# Mutating an antibody Fv against a Macrococcus XRE family regulator

The target was an XRE family transcriptional regulator from Macrococcus, or possibly one domain of it.

Target sequence: MTDKDIVQAIKWHRENKEIKSQDVAEMLGHIPSKYSKIERGEQVITGLELVKIAEYFGMTVEELVRVPSRKR

Starting Fv, numbered sequentially along each chain: VH: EVQLVESGGGLVQPGGSLRLSCAASGFTDNDYRMHWVRQAPGKGLEWVASINTDDDYKSYADSVKGRFTISADTSKNTAYLQMNSLRAEDTAVYYCARPDRFKGVRGVVLPAFAYWGQGTLVTVSS VL: DIQMTQSPSSLSASVGDRVTITCRASQSIGRNLAWYQQKPGKAPKLLIYSAKYLQSGVPSRFSGSRSGTDFTLTISSLQPEDFATYYCQQYYLPYTFGQGTKVEIK

Predicted complex (target, then binder):
């Protein structure tokens, strides 16, 4: 599991729950461009950010990073 | 006071078209997602479509893709469902529904449909 | 697509009874489940969001819980106004509802 796999899983959950990237940025205290870079894998996601996102999406970190399918 | 009011239902022949409206009032921001959920007589609930009124992002159930189009006019706080190529199985009460964007619990997402209209009946019959 | 299997499809109960309704998700959804009540001729009403939190204005006799992919709605002491149909709903696209549970007077 790579950093790219993790942020792709986050994106899958966010999109399929119809959560906006700007809402996640606001929850994290980031400007929208910073969160966009994290989700594209251009900035490393921190452990704290990962935990906060998992809680925001209503799941554990383990559930967040283990998508059932990576269909696009 | 928050309200959602559907209109535009009626009787239509198979293959026909109808446009439903969902007028929203009492909401304090323009960044709400609007949904259509339908219920065939004596049956359960089926999600039909959603639109994010901020970026016009749209999603559809497979059963209506290519036939139904969701849209919104934010100046009127109104969402629409254009229904084309209607079939008998589209007969249902159509509800508009909206999640609550404000949370009282830190870190909890509320994608549940907190607000519902009273519905409008669409009957597709020969 | 995530399927929600709700059980039972109907039940008969008396005022004062403890009533339990379950939903099972076909795959992991975390806490992303809501419960709704619907009376004949009325729109659904949100009872529980995020598996366990009471919506504002909902009586405390309603509660929700989760164990893995199994979700439970409980009415601790059934009241006359609770005779209705109940639905669960998961919130991953495409959103899906359970088939419903009709709670009837015994």
């Amino acid at each position: 599991m790579t950093d790219k796999d993790i942020v792709q899983a986050i994106k899958w959950h966010r999109e399929n729950k119809e959560i906006k990237s700007q809402d996640v940025a606001e929850m994290l205290g980031h400007i929208p461009s910073k969160y966009s870079k994290i989700e594209r894998g251009e900035q490393v996601i921190t452990g704290l950010e990962l935990v906060k996102i998992a809680e925001y999406f209503g799941m554990t970190v383990e559930e967040l990073v283990r998508v059932p399918s990576r269909k696009r | 006071e928050v309200q959602l009011v559907e209109s535009g239902g009626g009787l239509v022949q198979p293959g026909g078209s109808l446009r439903l409206s969902c007028a929203a009032s009492g909401f304090t921001d323009n960044d709400y997602r609007m949904h259509w959920v339908r219920q065939a007589p004596g049956k359960g609930l089926e999600w039909v479509a959603s639109i994010n009124t901020d970026d016009d992002y749209k999603s559809y159930a497979d059963s209506v893709k290519g036939r139904f189009t969701i849209s919104a006019d934010t100046s009127k706080n109104t969402a629409y469902l254009q229904m084309n190529s209607l079939r008998a199985e589209d007969t249902a009460v159509y509800y508009c529904a909206r999640p609550d964007r404000f949370k009282g619990v830190r870190g909890v997402v509320l994608p549940a449909f907190a607000y519902w209209g009273q519905g409008t009946l669409v009957t597709v019959s020969s | 697509d995530i399927q929600m299997t709700q059980s039972p499809s109907s039940l008969s109960a008396s005022v004062g009874d403890r009533v339990t309704i379950t939903c099972r998700a076909s795959q992991s959804i975390g806490r992303n489940l809501a419960w709704y009540q619907q009376k004949p001729g009325k729109a659904p009403k949100l009872l529980i969001y995020s598996a366990k939190y009471l919506q504002s204005g909902v009586p405390s006799r309603f509660s929700g819980s989760r164990s893995g992919t199994d979700f439970t709605l409980t009415i601790s002491s059934l009241q006359p106004e609770d005779f209705a149909t109940y639905y669960c709903q998961q919130y991953y696209l495409p959103y899906t509802f359970g088939q419903g549970t009709k709670v009837e007077i015994k």

Every structure and binding effect described here was predicted by computation, not measured.

## Step 1: VH Arg33Tyr and VL Arg31Ser

Relative to the starting design, VH Arg33Tyr with VL Arg31Ser was predicted to bind far worse. VH Arg33, in CDR-H1, had packed against the target's loop residue Glu18, salt-bridging its side chain and hydrogen-bonding its backbone. VL Arg31, in CDR-L1, had lain against target Gly58, joined by a backbone hydrogen bond. The variant had no reliable pose, but tyrosine's lack of positive charge offered one plausible cause.

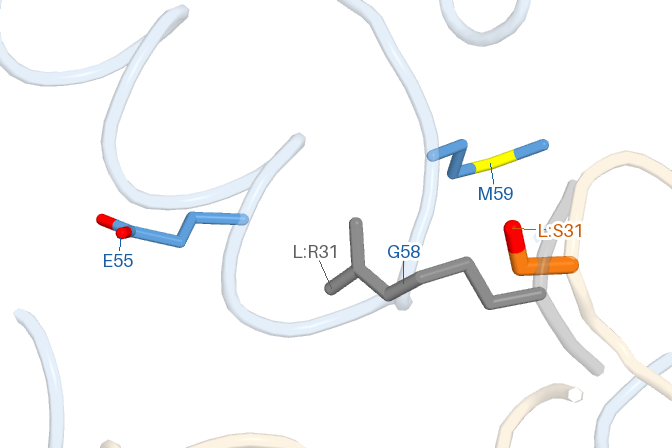
VL Arg31Ser near target Glu55, Gly58 and Met59, with the old side chain gray, the new one orange and the target blue. Dashes in these pictures mark polar contacts in a single prediction; the description keeps to bonds found in a majority of the models.

## Step 2: VH Val108Thr and VL Leu93Pro

With VH Val108Thr and VL Leu93Pro, the complex was expected to form much less readily. VH Val108 had only grazed target Tyr56. VL Leu93, in CDR-L3, had packed against target Asn16 and Glu18 and shared a backbone hydrogen bond with Asn16. Proline lacks an amide hydrogen and restricts the backbone, which may have disturbed that pairing, although no trustworthy model emerged.

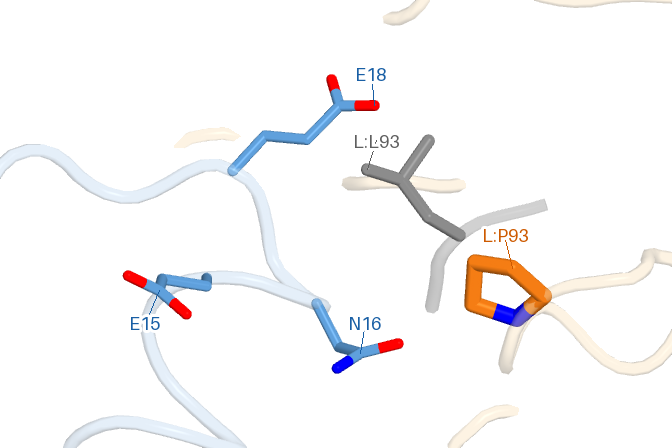
VL Leu93Pro near target Glu15, Asn16 and Glu18.

## Step 3: VL Gln27Tyr and VL Asn32Glu

Following VL Gln27Tyr and VL Asn32Glu, the predicted complex was far less stable. In CDR-L1, Gln27 had rested on target Pro68, while Asn32 had hydrogen-bonded to target Lys17 and the backbone of Phe57. Glutamate might seem to suit a lysine, but it cannot donate a hydrogen bond to a backbone carbonyl. The variant's placement was too uncertain to test that explanation.

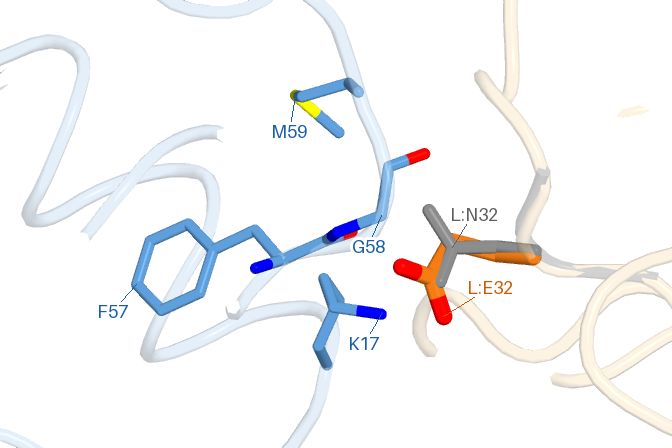
VL Asn32Glu, overlaid on the earlier pose, near target Lys17 and Phe57.

## Step 4: VH Ser50Arg and VL Leu93Ile

The VH Ser50Arg and VL Leu93Ile mutations severely compromised predicted affinity, leaving no dependable pose. VH Ser50, in CDR-H2, had hydrogen-bonded to target Glu18. Arginine offered a complementary charge but may have been too large there. Isoleucine, which branches closer to the backbone, may also have fitted target Asn16 and Glu18 less well than leucine had.

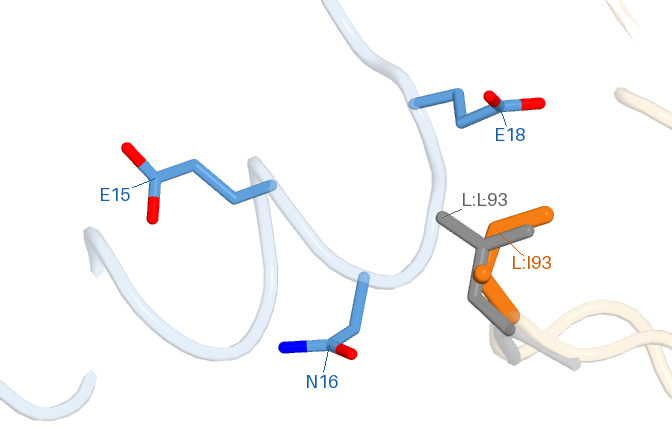
VL Leu93Ile, overlaid on the earlier pose, near target Asn16 and Glu18.

## Step 5: VH Asp54Gly and VL Tyr92Phe

Compared with the best design so far, VH Asp54Gly with VL Tyr92Phe was expected to bind far worse. VH Asp54 had salt-bridged target Lys20 and hydrogen-bonded to Gln22. VL Tyr92 had packed along the target helix at Trp12, His13, Asn16 and Lys17, hydrogen-bonding to His13. The variant could not be placed reliably; losing the carboxylate, the hydroxyl or both may have been responsible.

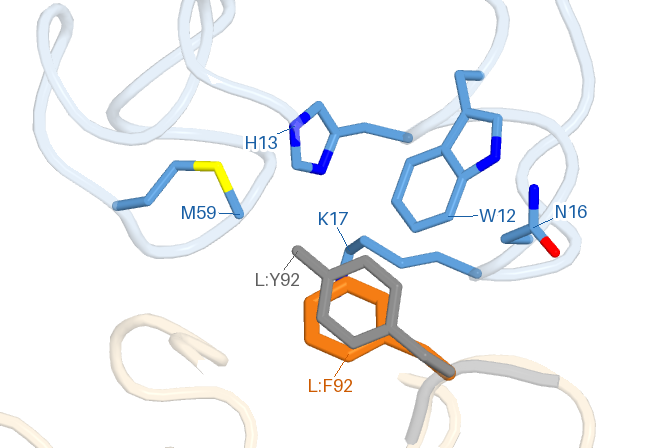
VL Tyr92Phe, overlaid on the earlier pose, near target Trp12, His13, Asn16 and Lys17.

## Step 6: VH Ser50Gly and VL Ser28Tyr

Once the binder carried VH Ser50Gly and VL Ser28Tyr, the complex was predicted to form far less readily. Glycine removed the hydroxyl that had bonded to target Glu18, and tyrosine added a large ring where VL Ser28 had just brushed target Glu63. Either could have been costly, and there was no credible pose to distinguish them.

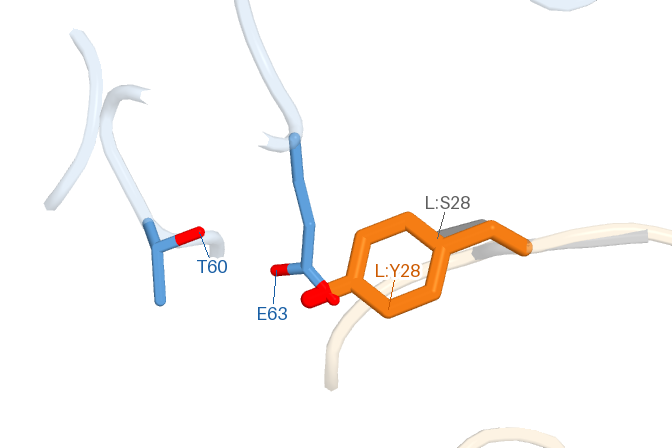
VL Ser28Tyr, overlaid on the earlier pose, near target Thr60 and Glu63.

## Step 7: VH Gly107Tyr and VL Tyr92Arg

After VH Gly107Tyr and VL Tyr92Arg, computed stability fell steeply, and the binding geometry was unresolved. VH Gly107, in CDR-H3, had made only glancing contact with target Tyr56, but its flexibility may have mattered. Arginine at VL 92 replaced the ring lying on the target helix with a positive charge, plausibly unwelcome beside target Lys17.

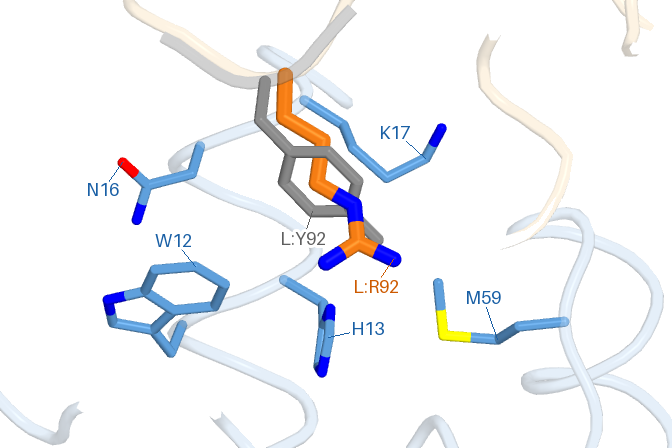
VL Tyr92Arg, overlaid on the earlier pose, near target Trp12, His13 and Lys17.

## Step 8: VH Arg33Tyr and VH Asp54Glu

Together, VH Arg33Tyr and VH Asp54Glu sharply reduced predicted affinity. Tyrosine again removed the charge that had paired with target Glu18. Glutamate kept the charge suited to target Lys20 but lengthened the side chain. No reliable pose emerged, and although the repeat cast suspicion on VH Arg33Tyr, it was never tested alone.

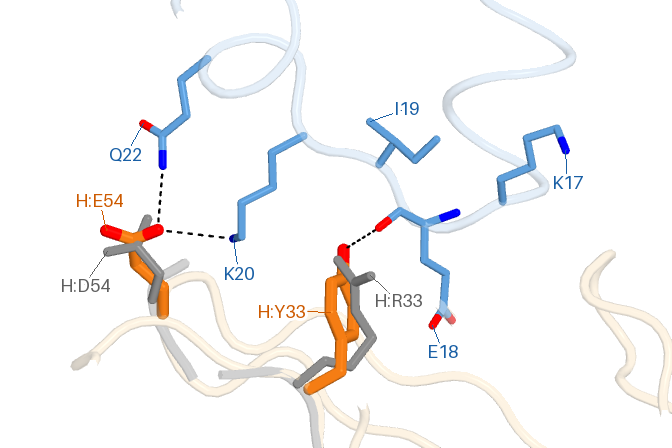
VH Arg33Tyr and VH Asp54Glu near target Glu18, Lys20 and Gln22.

## Step 9: VL Gln27Glu and VL Tyr92Gln

Relative to the best design so far, VL Gln27Glu with VL Tyr92Gln was predicted to bind much worse. VL Glu27 traded packing on target Pro68 for a salt bridge with Arg70. VL Gln92 packed against and hydrogen-bonded to target Lys17 but lost the tyrosine's contacts with Trp12, His13 and Asn16. VL Asn32 also lost its bond to Lys17.

Elsewhere, VH Arg101 gained a salt bridge with target Glu26, and VL Ser28 a hydrogen bond with Glu63. These peripheral gains apparently could not replace an aromatic ring spread across the helix.

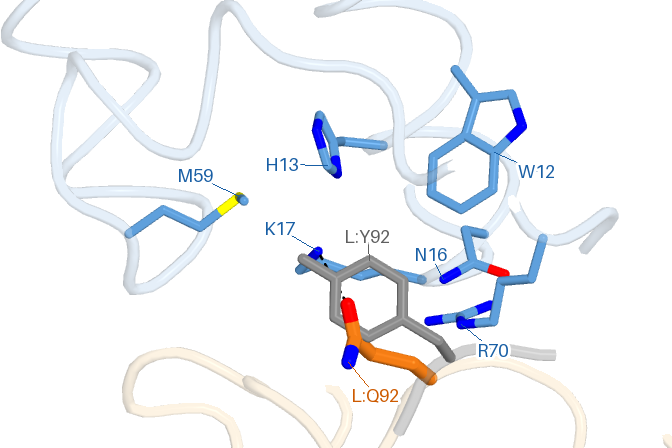
VL Tyr92Gln near target Trp12, His13, Asn16, Lys17 and Arg70.

## Step 10: VH Arg33Asn and VL Leu93His

With VH Arg33Asn and VL Leu93His, the complex was expected to form much less readily. Both original residues had packed against target Glu18. Asparagine is short and neutral, so it could not reproduce the salt bridge, and histidine put a polar ring in place of an aliphatic chain. Their actual contacts remained uncertain for want of a convincing model.

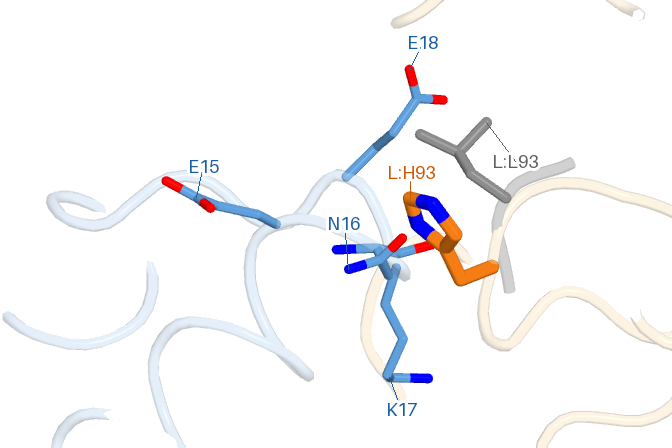
VL Leu93His, overlaid on the earlier pose, near target Asn16 and Glu18.

## Step 11: VL Tyr92Phe and VL Leu93Ala

Following VL Tyr92Phe and VL Leu93Ala, the modelled complex was far less stable and had no well-defined pose. Phenylalanine lacked the hydroxyl that had probably bonded to target His13, and alanine offered little to pack against Asn16 and Glu18. Trimming both neighbours presumably loosened the hold of CDR-L3. The starting design remained the best so far.

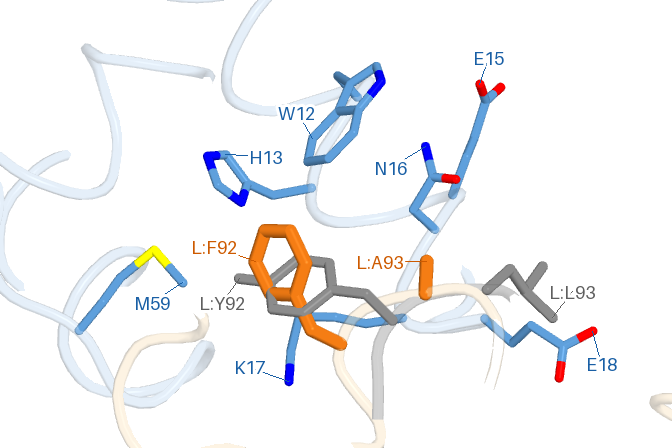
VL Tyr92Phe and VL Leu93Ala, overlaid on the earlier pose, near target His13, Asn16 and Glu18.

## Step 12: VH Tyr57Lys and VH Lys103Arg

The VH Tyr57Lys and VH Lys103Arg mutations boosted predicted affinity. VH 57, in CDR-H2, stayed marginal, grazing target Glu15 instead of Glu18. In CDR-H3, Lys103 had made no lasting contact, whereas Arg103 salt-bridged target Asp23 and Glu26. Arginine's broad guanidinium group suits neighbouring carboxylates, making this the likelier contributor, though it was not isolated.

VH Val109 also gained a backbone hydrogen bond with target Tyr56, while VH Arg33 lost its bond to the Glu18 backbone. Both mutations were carried forward.

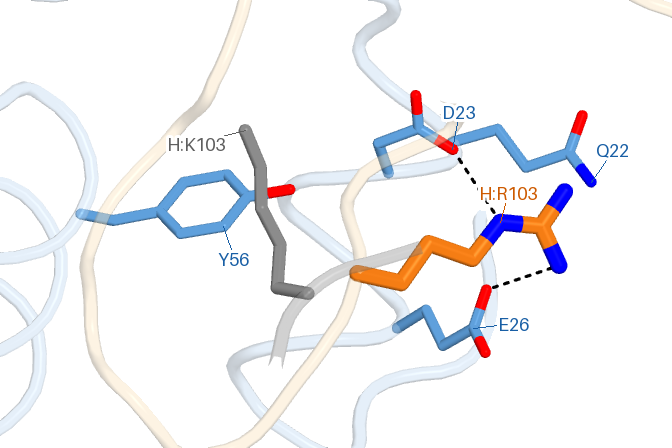
VH Lys103Arg, with the old binder overlaid on the new pose, near target Asp23 and Glu26.

## Step 13: VH Val109Pro and VH Pro111Gln

Compared with the best design so far, VH Val109Pro with VH Pro111Gln was predicted to bind better. In CDR-H3, Pro109 kept the valine's packing on target Tyr56 but gave up the backbone hydrogen bond and the contact with Ile19. Whereas VH Pro111 had not steadily engaged the target, Gln111 packed against Lys17 and Ile19 and hydrogen-bonded to both the side chain and backbone of Lys17.

Glutamine's amide can donate and accept hydrogen bonds, which may have outweighed the losses. Both mutations were kept.

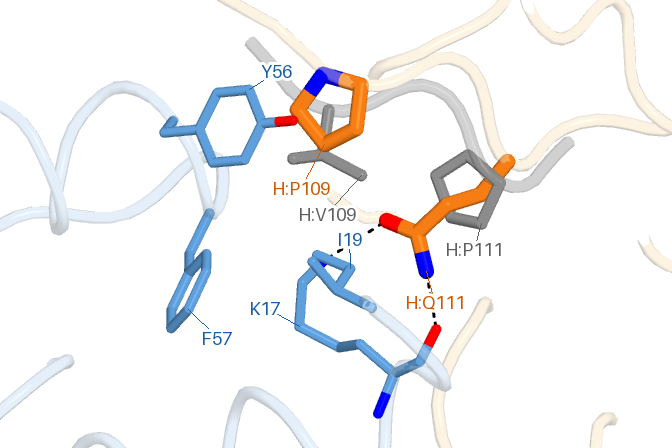
VH Val109Pro and VH Pro111Gln near target Lys17, Ile19 and Tyr56.

## Step 14: VH Ser50Lys and VH Gly107Met

When the binder underwent VH Ser50Lys and VH Gly107Met, the complex was predicted to form far less readily. VH Lys50 replaced the serine's hydrogen bond to target Glu18 with a salt bridge and packing. VH Met107 packed on target Met27, where glycine had only brushed Tyr56.

However, VH Ser59 lost its hydrogen bond to Glu18, VH Gln111 its packing on Ile19, and VL Leu93 its packing on Asn16. The added bulk may have disrupted a close fit. The pair was discarded.

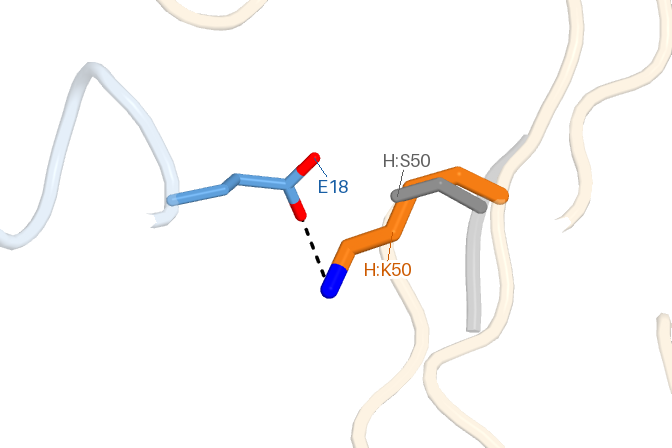
VH Ser50Lys beside target Glu18.

## Step 15: VL Ser28Ile and VL Tyr95Arg

Following VL Ser28Ile and VL Tyr95Arg, the predicted complex was more stable. Where serine had just reached target Glu63, VL Ile28 packed against Glu63 and Arg66, whose side chains offer nonpolar stems despite their charged tips. VL Tyr95 had packed against and hydrogen-bonded to target Glu18, but Arg95 made no persistent contact.

VL Asn32 gained packing on target Lys17, and VH Gln111 lost it on Ile19. The isoleucine's packing may have helped; the contacts did not explain any benefit from the arginine. Both mutations were carried forward.

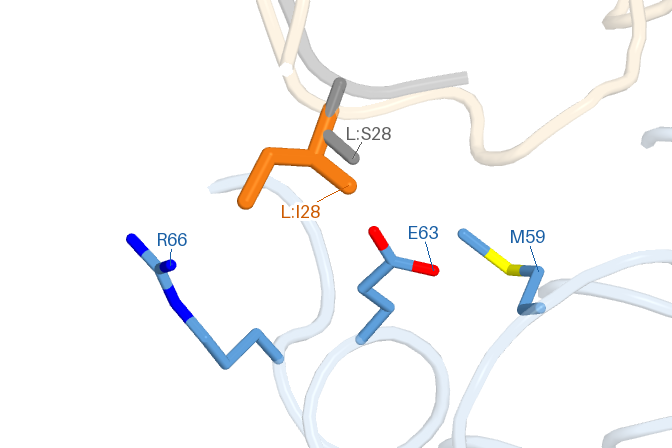
VL Ser28Ile near target Met59, Glu63 and Arg66.

## Step 16: VL Leu93Ala and VL Pro94Tyr

The VL Leu93Ala and VL Pro94Tyr mutations greatly weakened predicted affinity, and the pose shifted. VL Ala93 packed on target Trp12, abandoning the leucine's contacts with Asn16 and Glu18. VL Tyr94 made a backbone hydrogen bond to Asn16, where proline had made no steady contact.

Target Glu18 gained a bond to VH His35 but lost its salt bridge to VH Arg33 and its bonds to VH Ser50 and Ser59. VH Arg101 approached the like-charged target Lys20. Altering CDR-L3 thus seemed to unsettle VH as well, and neither mutation was kept.

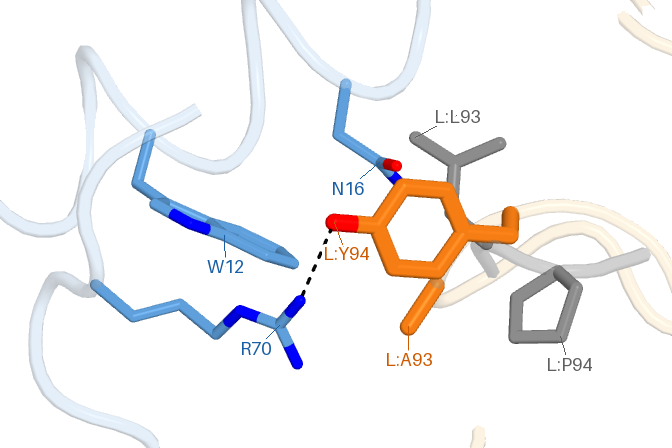
VL Leu93Ala and VL Pro94Tyr, with the old binder overlaid on the new pose, near target Trp12 and Asn16.

## Step 17: VH Val105Arg and VL Pro94Tyr

Relative to the best design so far, VH Val105Arg with VL Pro94Tyr was predicted to bind far worse. Neither residue at VH 105 steadily touched the target. VL Tyr94 again bonded to target Asn16, and the binder again moved.

VH His35 replaced VH Ser50 and Ser59 at target Glu18, VH Asp31 lost its salt bridge to Lys20, and VH Asp55 neared the like-charged Glu15. The recurring shift suggested that VL Pro94 helped shape its loop without itself gripping the target. This pair was also dropped.

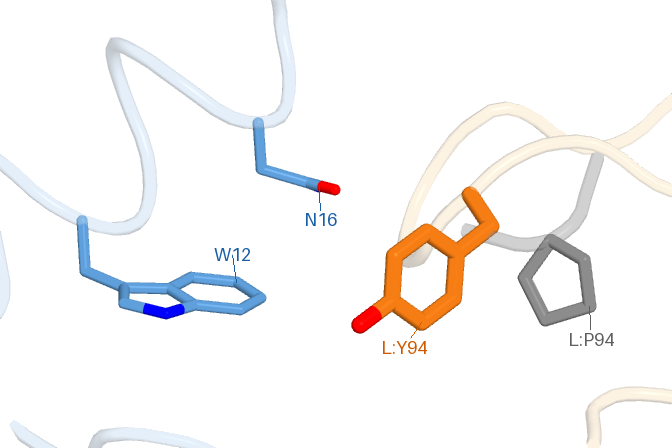
VL Pro94Tyr, with the old binder overlaid on the new pose, near target Trp12 and Asn16.

## Step 18: VL Ile28Ser and VL Leu93Ala

With VL Ile28Ser and VL Leu93Ala, the complex was expected to form much less readily. The restored VL Ser28 hydrogen-bonded to target Glu63 but lacked the isoleucine's packing. VL Ala93 left target Asn16 and Glu18 for Trp12 and Pro68.

In the shifted pose, VH Arg33 lost its salt bridge to Glu18, VH Ser59 its bond to Glu18, and VH Gln111 a bond to Lys17. The resemblance to step 16 suggested that leucine helped hold the binder in position. Neither mutation was retained.

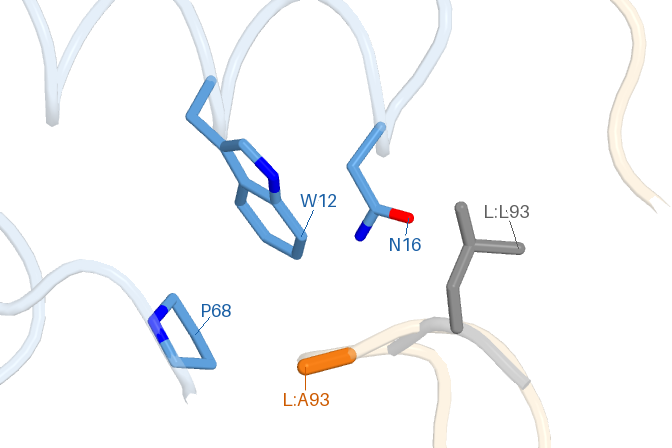
VL Leu93Ala, with the old binder overlaid on the new pose, near target Trp12, Asn16 and Pro68.

## The best design and what the target wanted

The best design came from step 15 and was predicted to bind far better than the start, with a confidently modelled interface. It carried VH Tyr57Lys, Lys103Arg, Val109Pro and Pro111Gln, and VL Ser28Ile and Tyr95Arg.

Final sequence: VH: EVQLVESGGGLVQPGGSLRLSCAASGFTDNDYRMHWVRQAPGKGLEWVASINTDDDKKSYADSVKGRFTISADTSKNTAYLQMNSLRAEDTAVYYCARPDRFRGVRGVPLQAFAYWGQGTLVTVSS VL: DIQMTQSPSSLSASVGDRVTITCRASQIIGRNLAWYQQKPGKAPKLLIYSAKYLQSGVPSRFSGSRSGTDFTLTISSLQPEDFATYYCQQYYLPRTFGQGTKVEIK

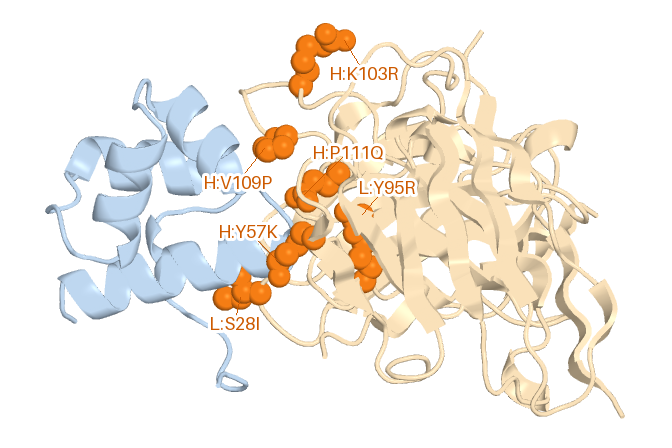
The final complex, with the target pale blue, the binder pale orange and side chains that differ from the start as orange spheres.

The predictions favored surrounding target Glu18 with a positive VH Arg33 and small hydroxyl groups at VH Ser50 and Ser59, while acidic VH Asp31 and Asp54 met target Lys20. Along the helix from target Trp12 to Lys17, they favored aromatic, hydrogen-bonding VL Tyr92 and aliphatic VL Leu93, followed by VL Pro94. Amides at VL Asn32 and VH Gln111 suited target Lys17.

Around this core, VH Pro109 packed on target Tyr56, VL Arg31 paired with the Gly58 backbone, and hydrophobic VL Ile28 lay on Glu63 and Arg66. Framework VL Arg66 salt-bridged target Glu63. The salt bridges of VH Arg103 were not among the final model's main contacts, so their importance was less certain.

Because mutations came in pairs, individual effects remained inferences. Still, the predictions argued against removing the charge at VH 33, replacing the small serine at VH 50, or altering VL 92 to 94. They favored adding contacts from underused positions while preserving the hold on target Glu18 and the helix before it.